How does a binder cover a surface that is oily in some places and charged in others? This site on a bacterial protein, the UPF0102 protein A3J63_03805, brings together helix, strand and loop, with nonpolar side chains lying among acidic and basic ones. Burying the nonpolar groups is generally favorable, but polar groups stripped of water need new partners.

The target sequence is: MLLWKKEEKSLGQIGEDAAAKYLKKKGYKILERNYFNPLGRRLGEIDIVAEKEKEIIFVEVKTRVAKNYSDTLPEENINRSKLHKLNKIAVSYIRNKHLWNYPYHFDAISVLYDEAEKKTQVRHLKNVFI

Our starting binder is a nanobody: QVQLQESGGGLVQPGGSLRLSCAASGFTFSDYAMSWVRQAPGEGREWVSSILSDGSRTWYADSVKGRFTIARDNVKNTLYLLMDSLKSDDTAVYYCAKSLGRFIGRVYDYWGQGTQVTVSS

The predicted pose of the binder on its target:
């Protein structure tokens, strides 16, 4: 049953699934994936919304395919313009879910996918806007 | 132009106390949550404490709970950090930080110049 419905995952889906699995293993509760501002998609979206120890964590996931023997994990850099856009989406989530009393911050997760081995390598960068 | 100016740092012995102040101007201070962030030599920035725009709620990092108190005076546009029972691990430059919005996010658009706190015997 599942096999006939299974479609090939995109690189983005592979990376987000690896990030979600990593976060769950580290004790995070996944609240939402691919959240966007209800006012429109032009602000972008938040890849993963998680909770740990009564704090909300908004997570950006960046994924690359390993193409060389010595490939390294992608660096995640978020400039100040993107910061403002992501924060508007985050505030929308906080307001809509009535989480006014929860502190929040942003994390980044870098994923390197090895197509030949069907394996992922994950790096978690905490508090990327501090 | 937003300006944040920290003061009150200095050299203190372990177990001692200090009161940090941050004078704010160039924005409506009472509209924003405010935070203290510190940076020890060779380390990344560490969130210390936050206070809601009206002062009704406060939050503390585990490393400072029970020892530090954040407060604000919305008439004088001033943020405070009362530090008690200081330890050598508290040695850092302390920054006053303005939240990007009204919620308690660790997302800041302005910092002050910082004030040095040194705890040593």
């Amino acid at each position: 049953m599942l096999l006939w419905k299974k479609e090939e995952k995109s690189l983005g889906q592979i990376g987000e699934d690896a990030a979600a699995k990593y976060l769950k293993k580290k004790g995070y509760k996944i609240l939402e994936r691919n959240y966007f501002n209800p006012l429109g998609r032009r602000l972008g979206e938040i890849d993963i919304v998680a909770e740990k120890e009564k704090e909300i964590i908004f997570v950006e996931v960046k994924t690359r395919v390993a193409k060389n023997y010595s490939d390294t994990l992608p660096e995640e850099n978020i400039n100040r313009s993107k910061l403002h856009k992501l924060n508007k989406i985050a505030v929308s989530y906080i307001r809509n879910k009535h989480l006014w009393n929860y502190p929040y911050h942003f994390d980044a997760i870098s994923v390197l996918y090895d197509e030949a081995e069907k394996k992922t390598q994950v790096r978690h960068l905490k508090n990327v806007f501090i | 132009q937003v300006q944040l100016q920290e003061s009150g740092g200095g050299l203190v012995q372990p177990g001692g106390s200090l009161r940090l102040s941050c004078a704010a101007s160039g924005f409506t201070f009472s509209d924003y949550a405010m935070s203290w962030v510190r940076q020890a030599p060779g380390e990344g920035r560490e969130w210390v404490s936050s206070i809601l725009s009206d002062g009704s709620r406060t939050w503390y990092a585990d490393s400072v709970k029970g020892r530090f108190t954040i407060a604000r005076d919305n008439v004088k546009n001033t943020l405070y950090l009362l530090m008690d029972s200081l330890k050598s691990d508290d040695t850092a430059v302390y920054y006053c930080a303005k939240s990007l919005g009204r919620f308690i996010g660790r997302v800041y658009d302005y910092w002050g110049q910082g004030t040095q706190v040194t705890v040593s015997s």

All the structures and binding effects here are computed predictions, not measurements. Residues are numbered sequentially along each chain, with no antibody numbering scheme.

The starting design, our first baseline, meets the target mainly through its CDR3 loop. Binder residues Leu100, Phe103 and Val107 reach the target's helical surface, while binder Ile104 and Arg106 make backbone hydrogen bonds with target Tyr104, in a strand. CDR2 adds the binder's Trp59.

## Val107Pro

What is the net effect on binding when the baseline takes Val107Pro? A large predicted loss.

Binder Val107 rests against target Leu83 and Phe106, bridging helix and strand. The mutant cannot be placed on the target with confidence. Proline is also nonpolar, but it restricts the backbone and lacks an amide hydrogen, so it may distort the loop beside the hydrogen-bonded binder Arg106. Valine stays.

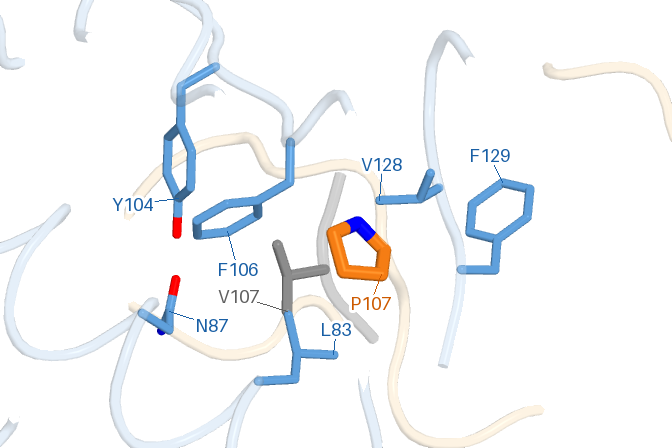
Val107Pro, with the old side chain in gray, the new one in orange, and target residues including Leu83, Asn87 and Phe106 in blue. These views use one predicted model apiece and draw its polar contacts as dashes; the text counts only contacts that most of the models share.

## Phe103Ala + Arg106Asp

Should we consider Phe103Ala + Arg106Asp a downgrade? Yes, it is predicted to be a severe one.

Binder Phe103 lies against target Val91, Ile94 and Trp100. Binder Arg106 forms a salt bridge with target Glu55 and leans on target His105. No reliable complex emerges for the mutant. Alanine removes the ring, and aspartate would bring a negative charge toward an acid. Either could be costly, and this pairing cannot separate them.

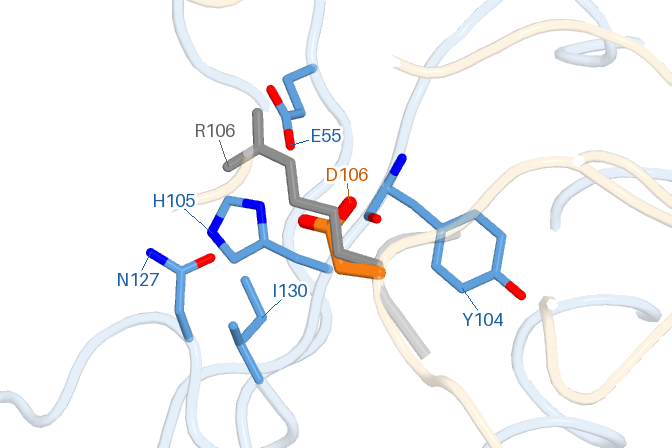
Arg106Asp, with the mutant laid onto the baseline's pose, near target Glu55, Tyr104 and His105.

## Trp59Met

Does Trp59Met help or hurt? It hurts predicted binding.

In CDR2, binder Trp59 sits against target Pro103, while methionine leaves the binding arrangement uncertain. A flat aromatic face is a good partner for a proline ring, and a thin, flexible chain probably replaces it poorly. We keep tryptophan.

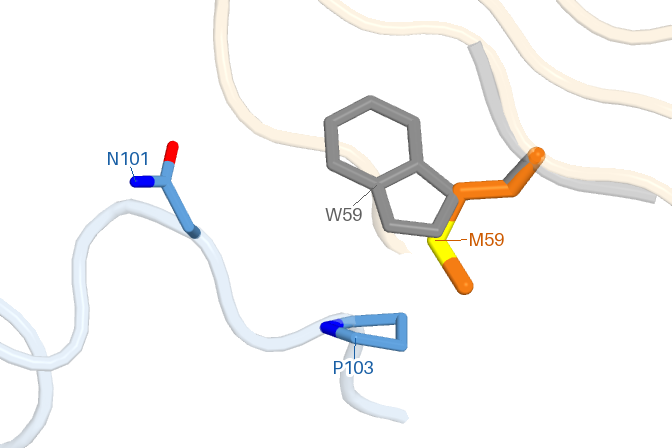
Trp59Met beside target Asn101 and Pro103.

## Leu100Pro

Is Leu100Pro affinity-enhancing, affinity-reducing or neutral? About neutral, by the prediction.

Binder Leu100 contacts target His84 and Asn87, whereas proline only grazes Asn87. Losing that packing costs little, which suggests that leucine contributes little here. Notice also that the same loop tolerates proline at position 100 far better than at 107. With no gain, the baseline stands.

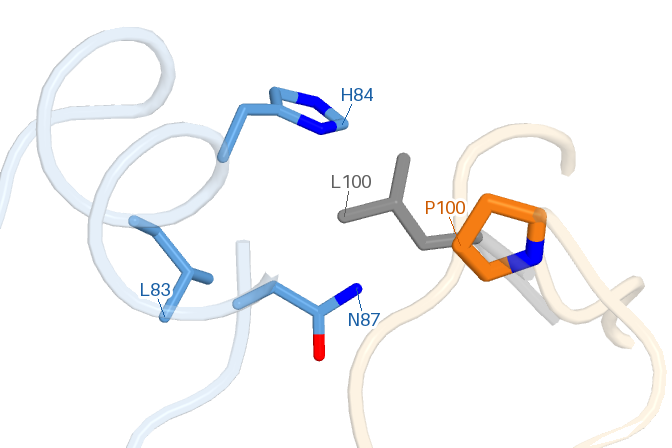
Leu100Pro near target Leu83, His84 and Asn87.

## Leu100Tyr + Arg102Lys

Should Leu100Tyr + Arg102Lys be carried forward? Yes; it is predicted to boost binding greatly, and it becomes the baseline.

Binder Tyr100 settles against target Val91, in place of leucine's contacts with target His84 and Asn87. Meanwhile, binder Arg102, which lies close to the likewise positive target Arg95, gives way to a lysine with no persistent target contact. The gain may reflect better coverage of the nonpolar patch, less repulsion, or both. This mutant alone cannot divide the credit.

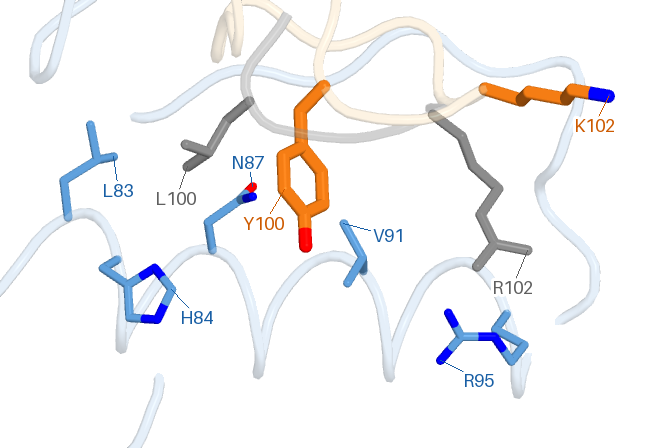
Leu100Tyr + Arg102Lys with target His84, Asn87, Val91 and Arg95.

## Arg106Phe + Tyr108Phe

What does Arg106Phe + Tyr108Phe do to binding overall? It brings a heavy computed loss.

In this baseline, binder Arg106 pairs with target Glu55 and hydrogen bonds to target His105 and Asn127, while binder Tyr108 just brushes target Ile130. The mutant has no dependable placement. A phenylalanine side chain cannot supply arginine's polar interactions, making position 106 the likelier culprit, although neither change is tested alone.

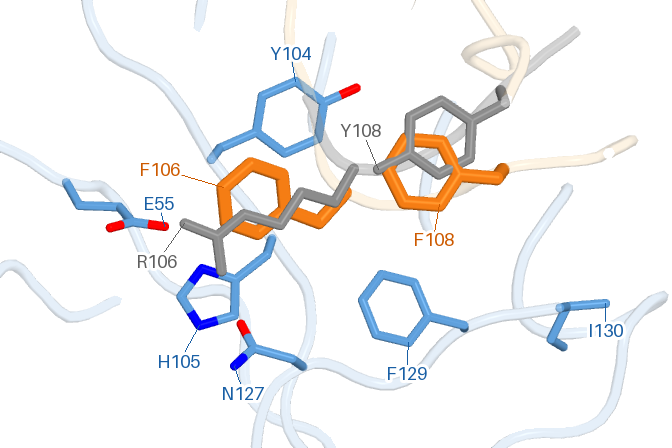
Arg106Phe + Tyr108Phe with target Glu55, His105, Asn127 and Ile130.

## Ile104Leu

Is Ile104Leu a downgrade from the baseline? No, it is a predicted upgrade, and we adopt it.

Like isoleucine, binder Leu104 lies along target Asn101, Tyr102 and Pro103 and keeps the backbone hydrogen bond with target Tyr104. Elsewhere, binder Arg106 gains contact with target Ile130. The unchanged local contacts do not explain the improvement, though moving the branch one carbon farther from the backbone may let the loop sit more comfortably.

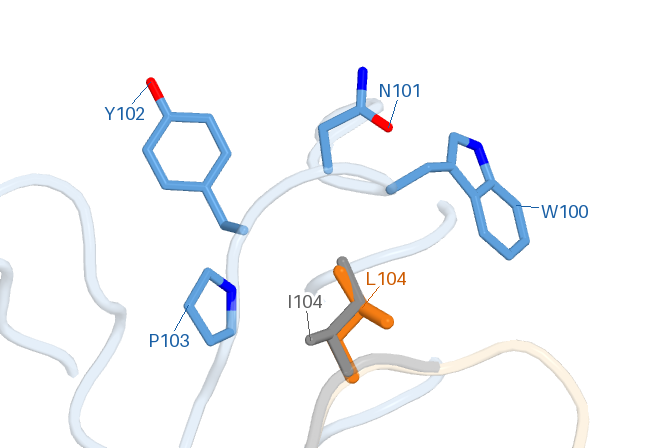
Ile104Leu beside target Trp100, Asn101, Tyr102 and Pro103.

## Leu104Val

Does Leu104Val help or hurt? It hurts badly in the prediction.

Binder Val104 retains target Pro103 and the backbone bond, but no longer reaches target Asn101 or Tyr102. Binder Tyr100 also shifts from target Val91 to His84. Being nonpolar is apparently not enough at this position: the side chain seems to need the length to lie along the target's loop.

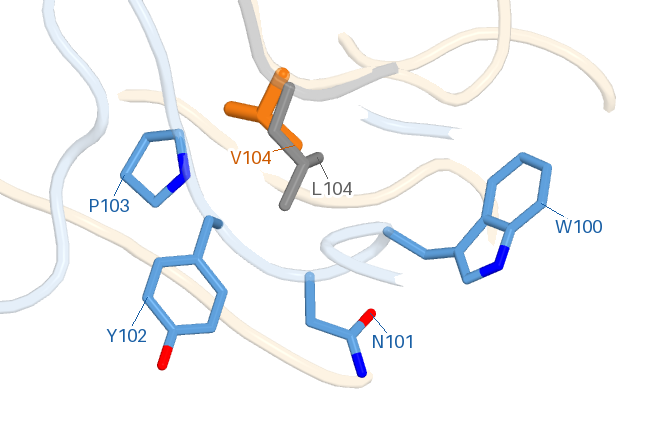
Leu104Val against the target loop from Trp100 to Pro103.

## Phe103Ile

How should we classify the effect of Phe103Ile on affinity? As strongly affinity-reducing, according to the modelling.

Binder Phe103 spans target Val91, Ile94 and Trp100. Isoleucine keeps only Ile94 of that patch and picks up target Tyr104. Its neighbors suffer too, as binder Tyr100 loses target Val91 and binder Leu104 loses target Asn101 and Tyr102. The broad ring may both cover the patch and position the surrounding loop.

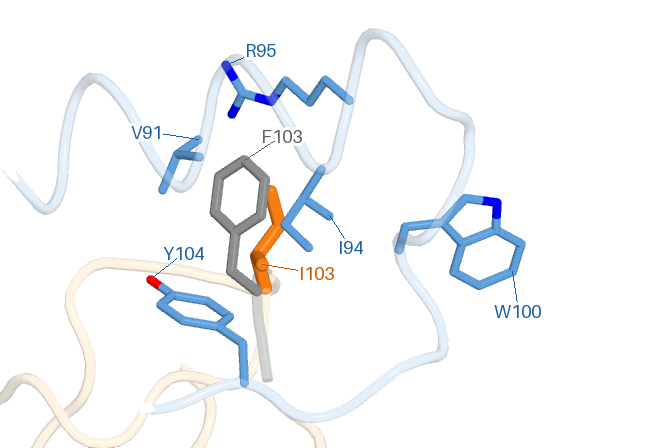
Phe103Ile among target Val91, Ile94, Trp100 and Tyr104.

## Phe103His

Does Phe103His belong in a matured binder? No; it is expected to undermine binding severely.

Binder His103 touches target Val91 but gives up Ile94 and Trp100. Binder Tyr100 moves from target Val91 to His84, and binder Arg106 loses target Ile130. Histidine is aromatic, yet smaller and more polar than phenylalanine. Together with the isoleucine result, this suggests that the patch needs a side chain both broad and nonpolar.

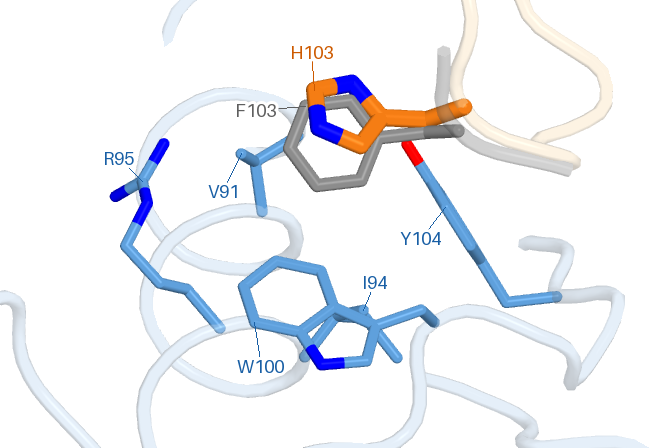
Phe103His among target Val91, Ile94, Arg95 and Trp100.

## Leu104Ile + Gly105Phe

What is the net result of Leu104Ile + Gly105Phe? A steep loss in modelled binding.

Binder Leu104 lines the target's loop, and binder Gly105 makes only glancing contact with target Tyr104. With both changed, no trustworthy arrangement appears. We already know that isoleucine is less favored, but the larger drop hints at a further cost from phenylalanine, perhaps through crowding or the loss of glycine's backbone freedom.

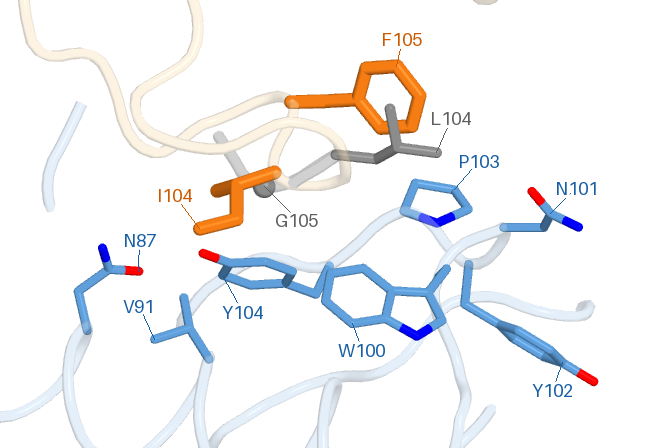
Leu104Ile + Gly105Phe, laid onto the baseline's pose, near target Asn87, Val91 and Trp100 through Tyr104.

## Arg106Gln

Would Arg106Gln count as a step down? Yes, a large predicted one.

Binder Gln106 preserves the backbone bond to target Tyr104 and the packing against target His105. It loses arginine's salt bridge to target Glu55, hydrogen bond to Asn127 and contact with Ile130. A new contact between binder Phe103 and target Tyr104 does not compensate. Because position 106 changes alone here, we can more safely infer that arginine's charge and reach matter.

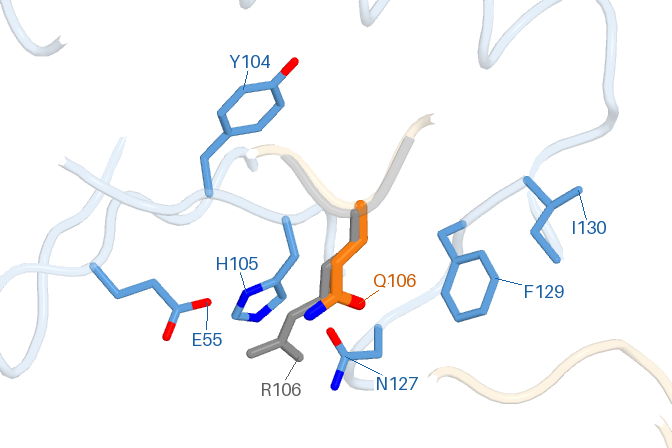
Arg106Gln with target Glu55, His105, Asn127 and Ile130.

## Tyr100Thr + Arg106Asn

Does Tyr100Thr + Arg106Asn help or hurt? It hurts computed binding a great deal.

The baseline reaches target Val91 through binder Tyr100 and target Glu55 through binder Arg106. Both replacements are shorter, and asparagine is uncharged. The mutant's position is too uncertain for us to read new contacts. The glutamine result makes losing arginine a plausible cause, but threonine's share is unknown.

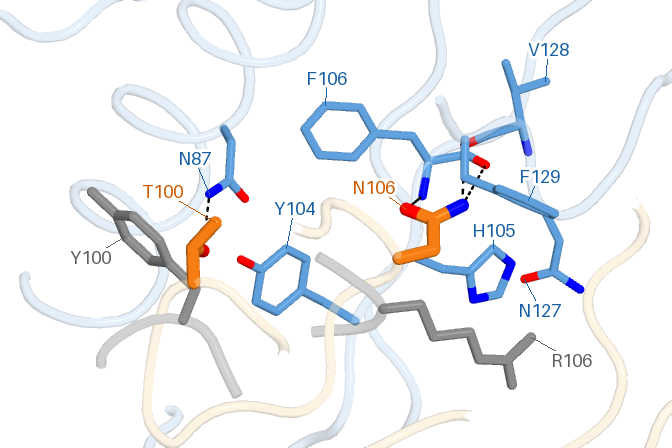
Tyr100Thr + Arg106Asn with target Asn87, Tyr104, His105 and Asn127.

## Leu104Asp

Does Leu104Asp enhance affinity, reduce it or leave it alone? It sharply reduces predicted affinity.

Binder Asp104 keeps its backbone bond to target Tyr104 but loses leucine's packing along target Asn101, Tyr102 and Pro103. Binder Arg106 loses its own backbone bond to that tyrosine, and binder Tyr100 leaves target Val91. A short, charged side chain is costly to remove from water and probably suits this surface poorly.

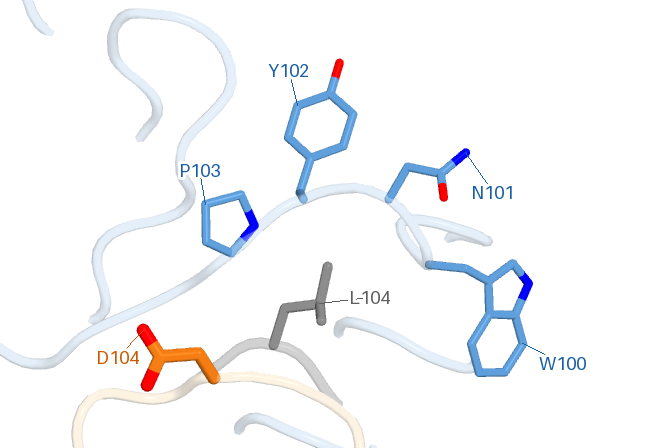
Leu104Asp beside target Trp100, Asn101, Tyr102 and Pro103.

## Phe103Ala + Leu104Ile

Should we take up Phe103Ala + Leu104Ile? No; it is predicted to weaken binding greatly.

Binder Ala103 contacts target Trp100 and Tyr104, abandoning Val91 and Ile94 on the helix, and binder Ile104 lacks leucine's contact with target Tyr102. Binder Tyr100 and Arg106 also lose target Val91 and Ile130, respectively. The drop exceeds the earlier gap between isoleucine and leucine, so the missing ring probably adds to the damage.

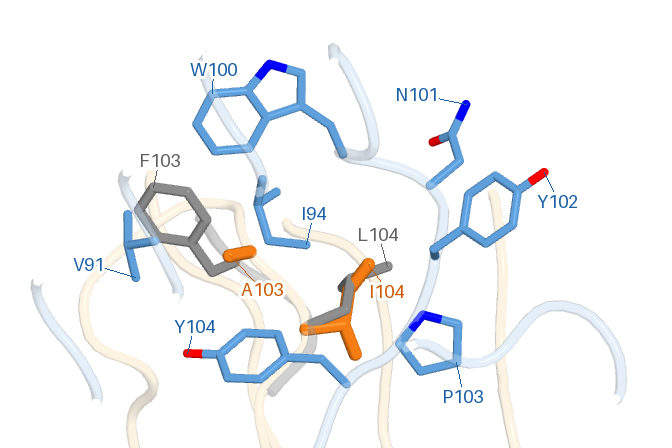
Phe103Ala + Leu104Ile with target Val91, Ile94 and Trp100 through Tyr104.

## Tyr100Leu

Where does Tyr100Leu leave binding, on balance? At a predicted net loss, so tyrosine stays.

Binder Leu100 only skims target His84 and Asn87, without tyrosine's contact on target Val91, and binder Arg106 loses target Ile130. Since binder Lys102 remains in place, this reversal shows that tyrosine contributes in its own right, plausibly by reaching the nonpolar patch. Lysine's contribution is still not isolated.

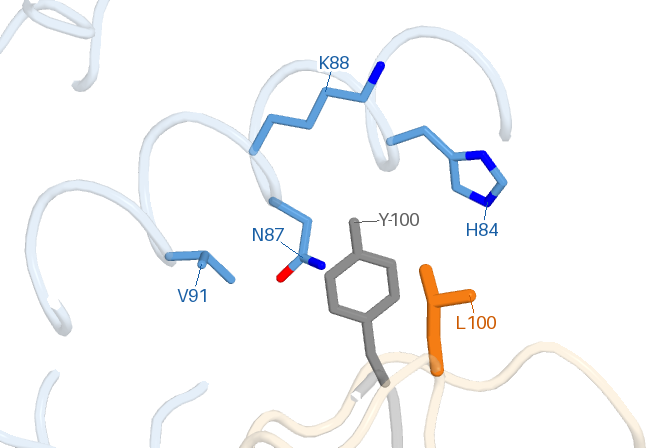
Tyr100Leu near target His84, Asn87, Lys88 and Val91.

## What does this target want?

The best design carries Leu100Tyr + Arg102Lys + Ile104Leu. It is predicted to bind far better than the start, with moderate confidence in its modelled interface.

Its sequence is: QVQLQESGGGLVQPGGSLRLSCAASGFTFSDYAMSWVRQAPGEGREWVSSILSDGSRTWYADSVKGRFTIARDNVKNTLYLLMDSLKSDDTAVYYCAKSYGKFLGRVYDYWGQGTQVTVSS

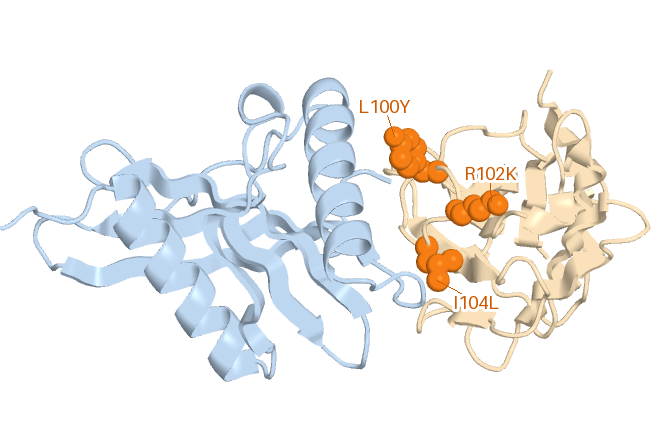
The whole final complex, with the target in pale blue, the binder in pale orange, and side chains that differ from the start as orange spheres.

The predictions favor a CDR3 that hydrogen bonds to the backbone of target Tyr104 and surrounds that pairing with well-fitted side chains. Binder position 103 does best with phenylalanine across target Val91, Ile94 and Trp100, helped by binder Tyr100 on the same valine. Binder position 104 prefers leucine along target Asn101 to Pro103, ahead of isoleucine and far ahead of valine or aspartate. Binder position 106 calls for arginine, which reaches target Glu55, Asn127 and Ile130.

Around this core, the predictions support keeping binder Trp59 against target Pro103 and binder Val107 against target Leu83, Asn87 and Phe106, though each faces only one alternative. Binder Lys102 and Gly105 are reasonable choices on less direct evidence. The final model also has binder framework residues Val37 and Arg45 against target Ile130, with Arg45 near the like charge of target Arg80, and binder Arg57 hydrogen bonded to the backbone of target Asn101. None of these positions is tested.

In the binder, the predictions argue against proline at 107, a smaller or more polar side chain at 103, a short or acidic one at 104, loss of arginine at 106, and probably bulk at 105. Even among nonpolar residues, they favor a particular length and shape for each part of this surface.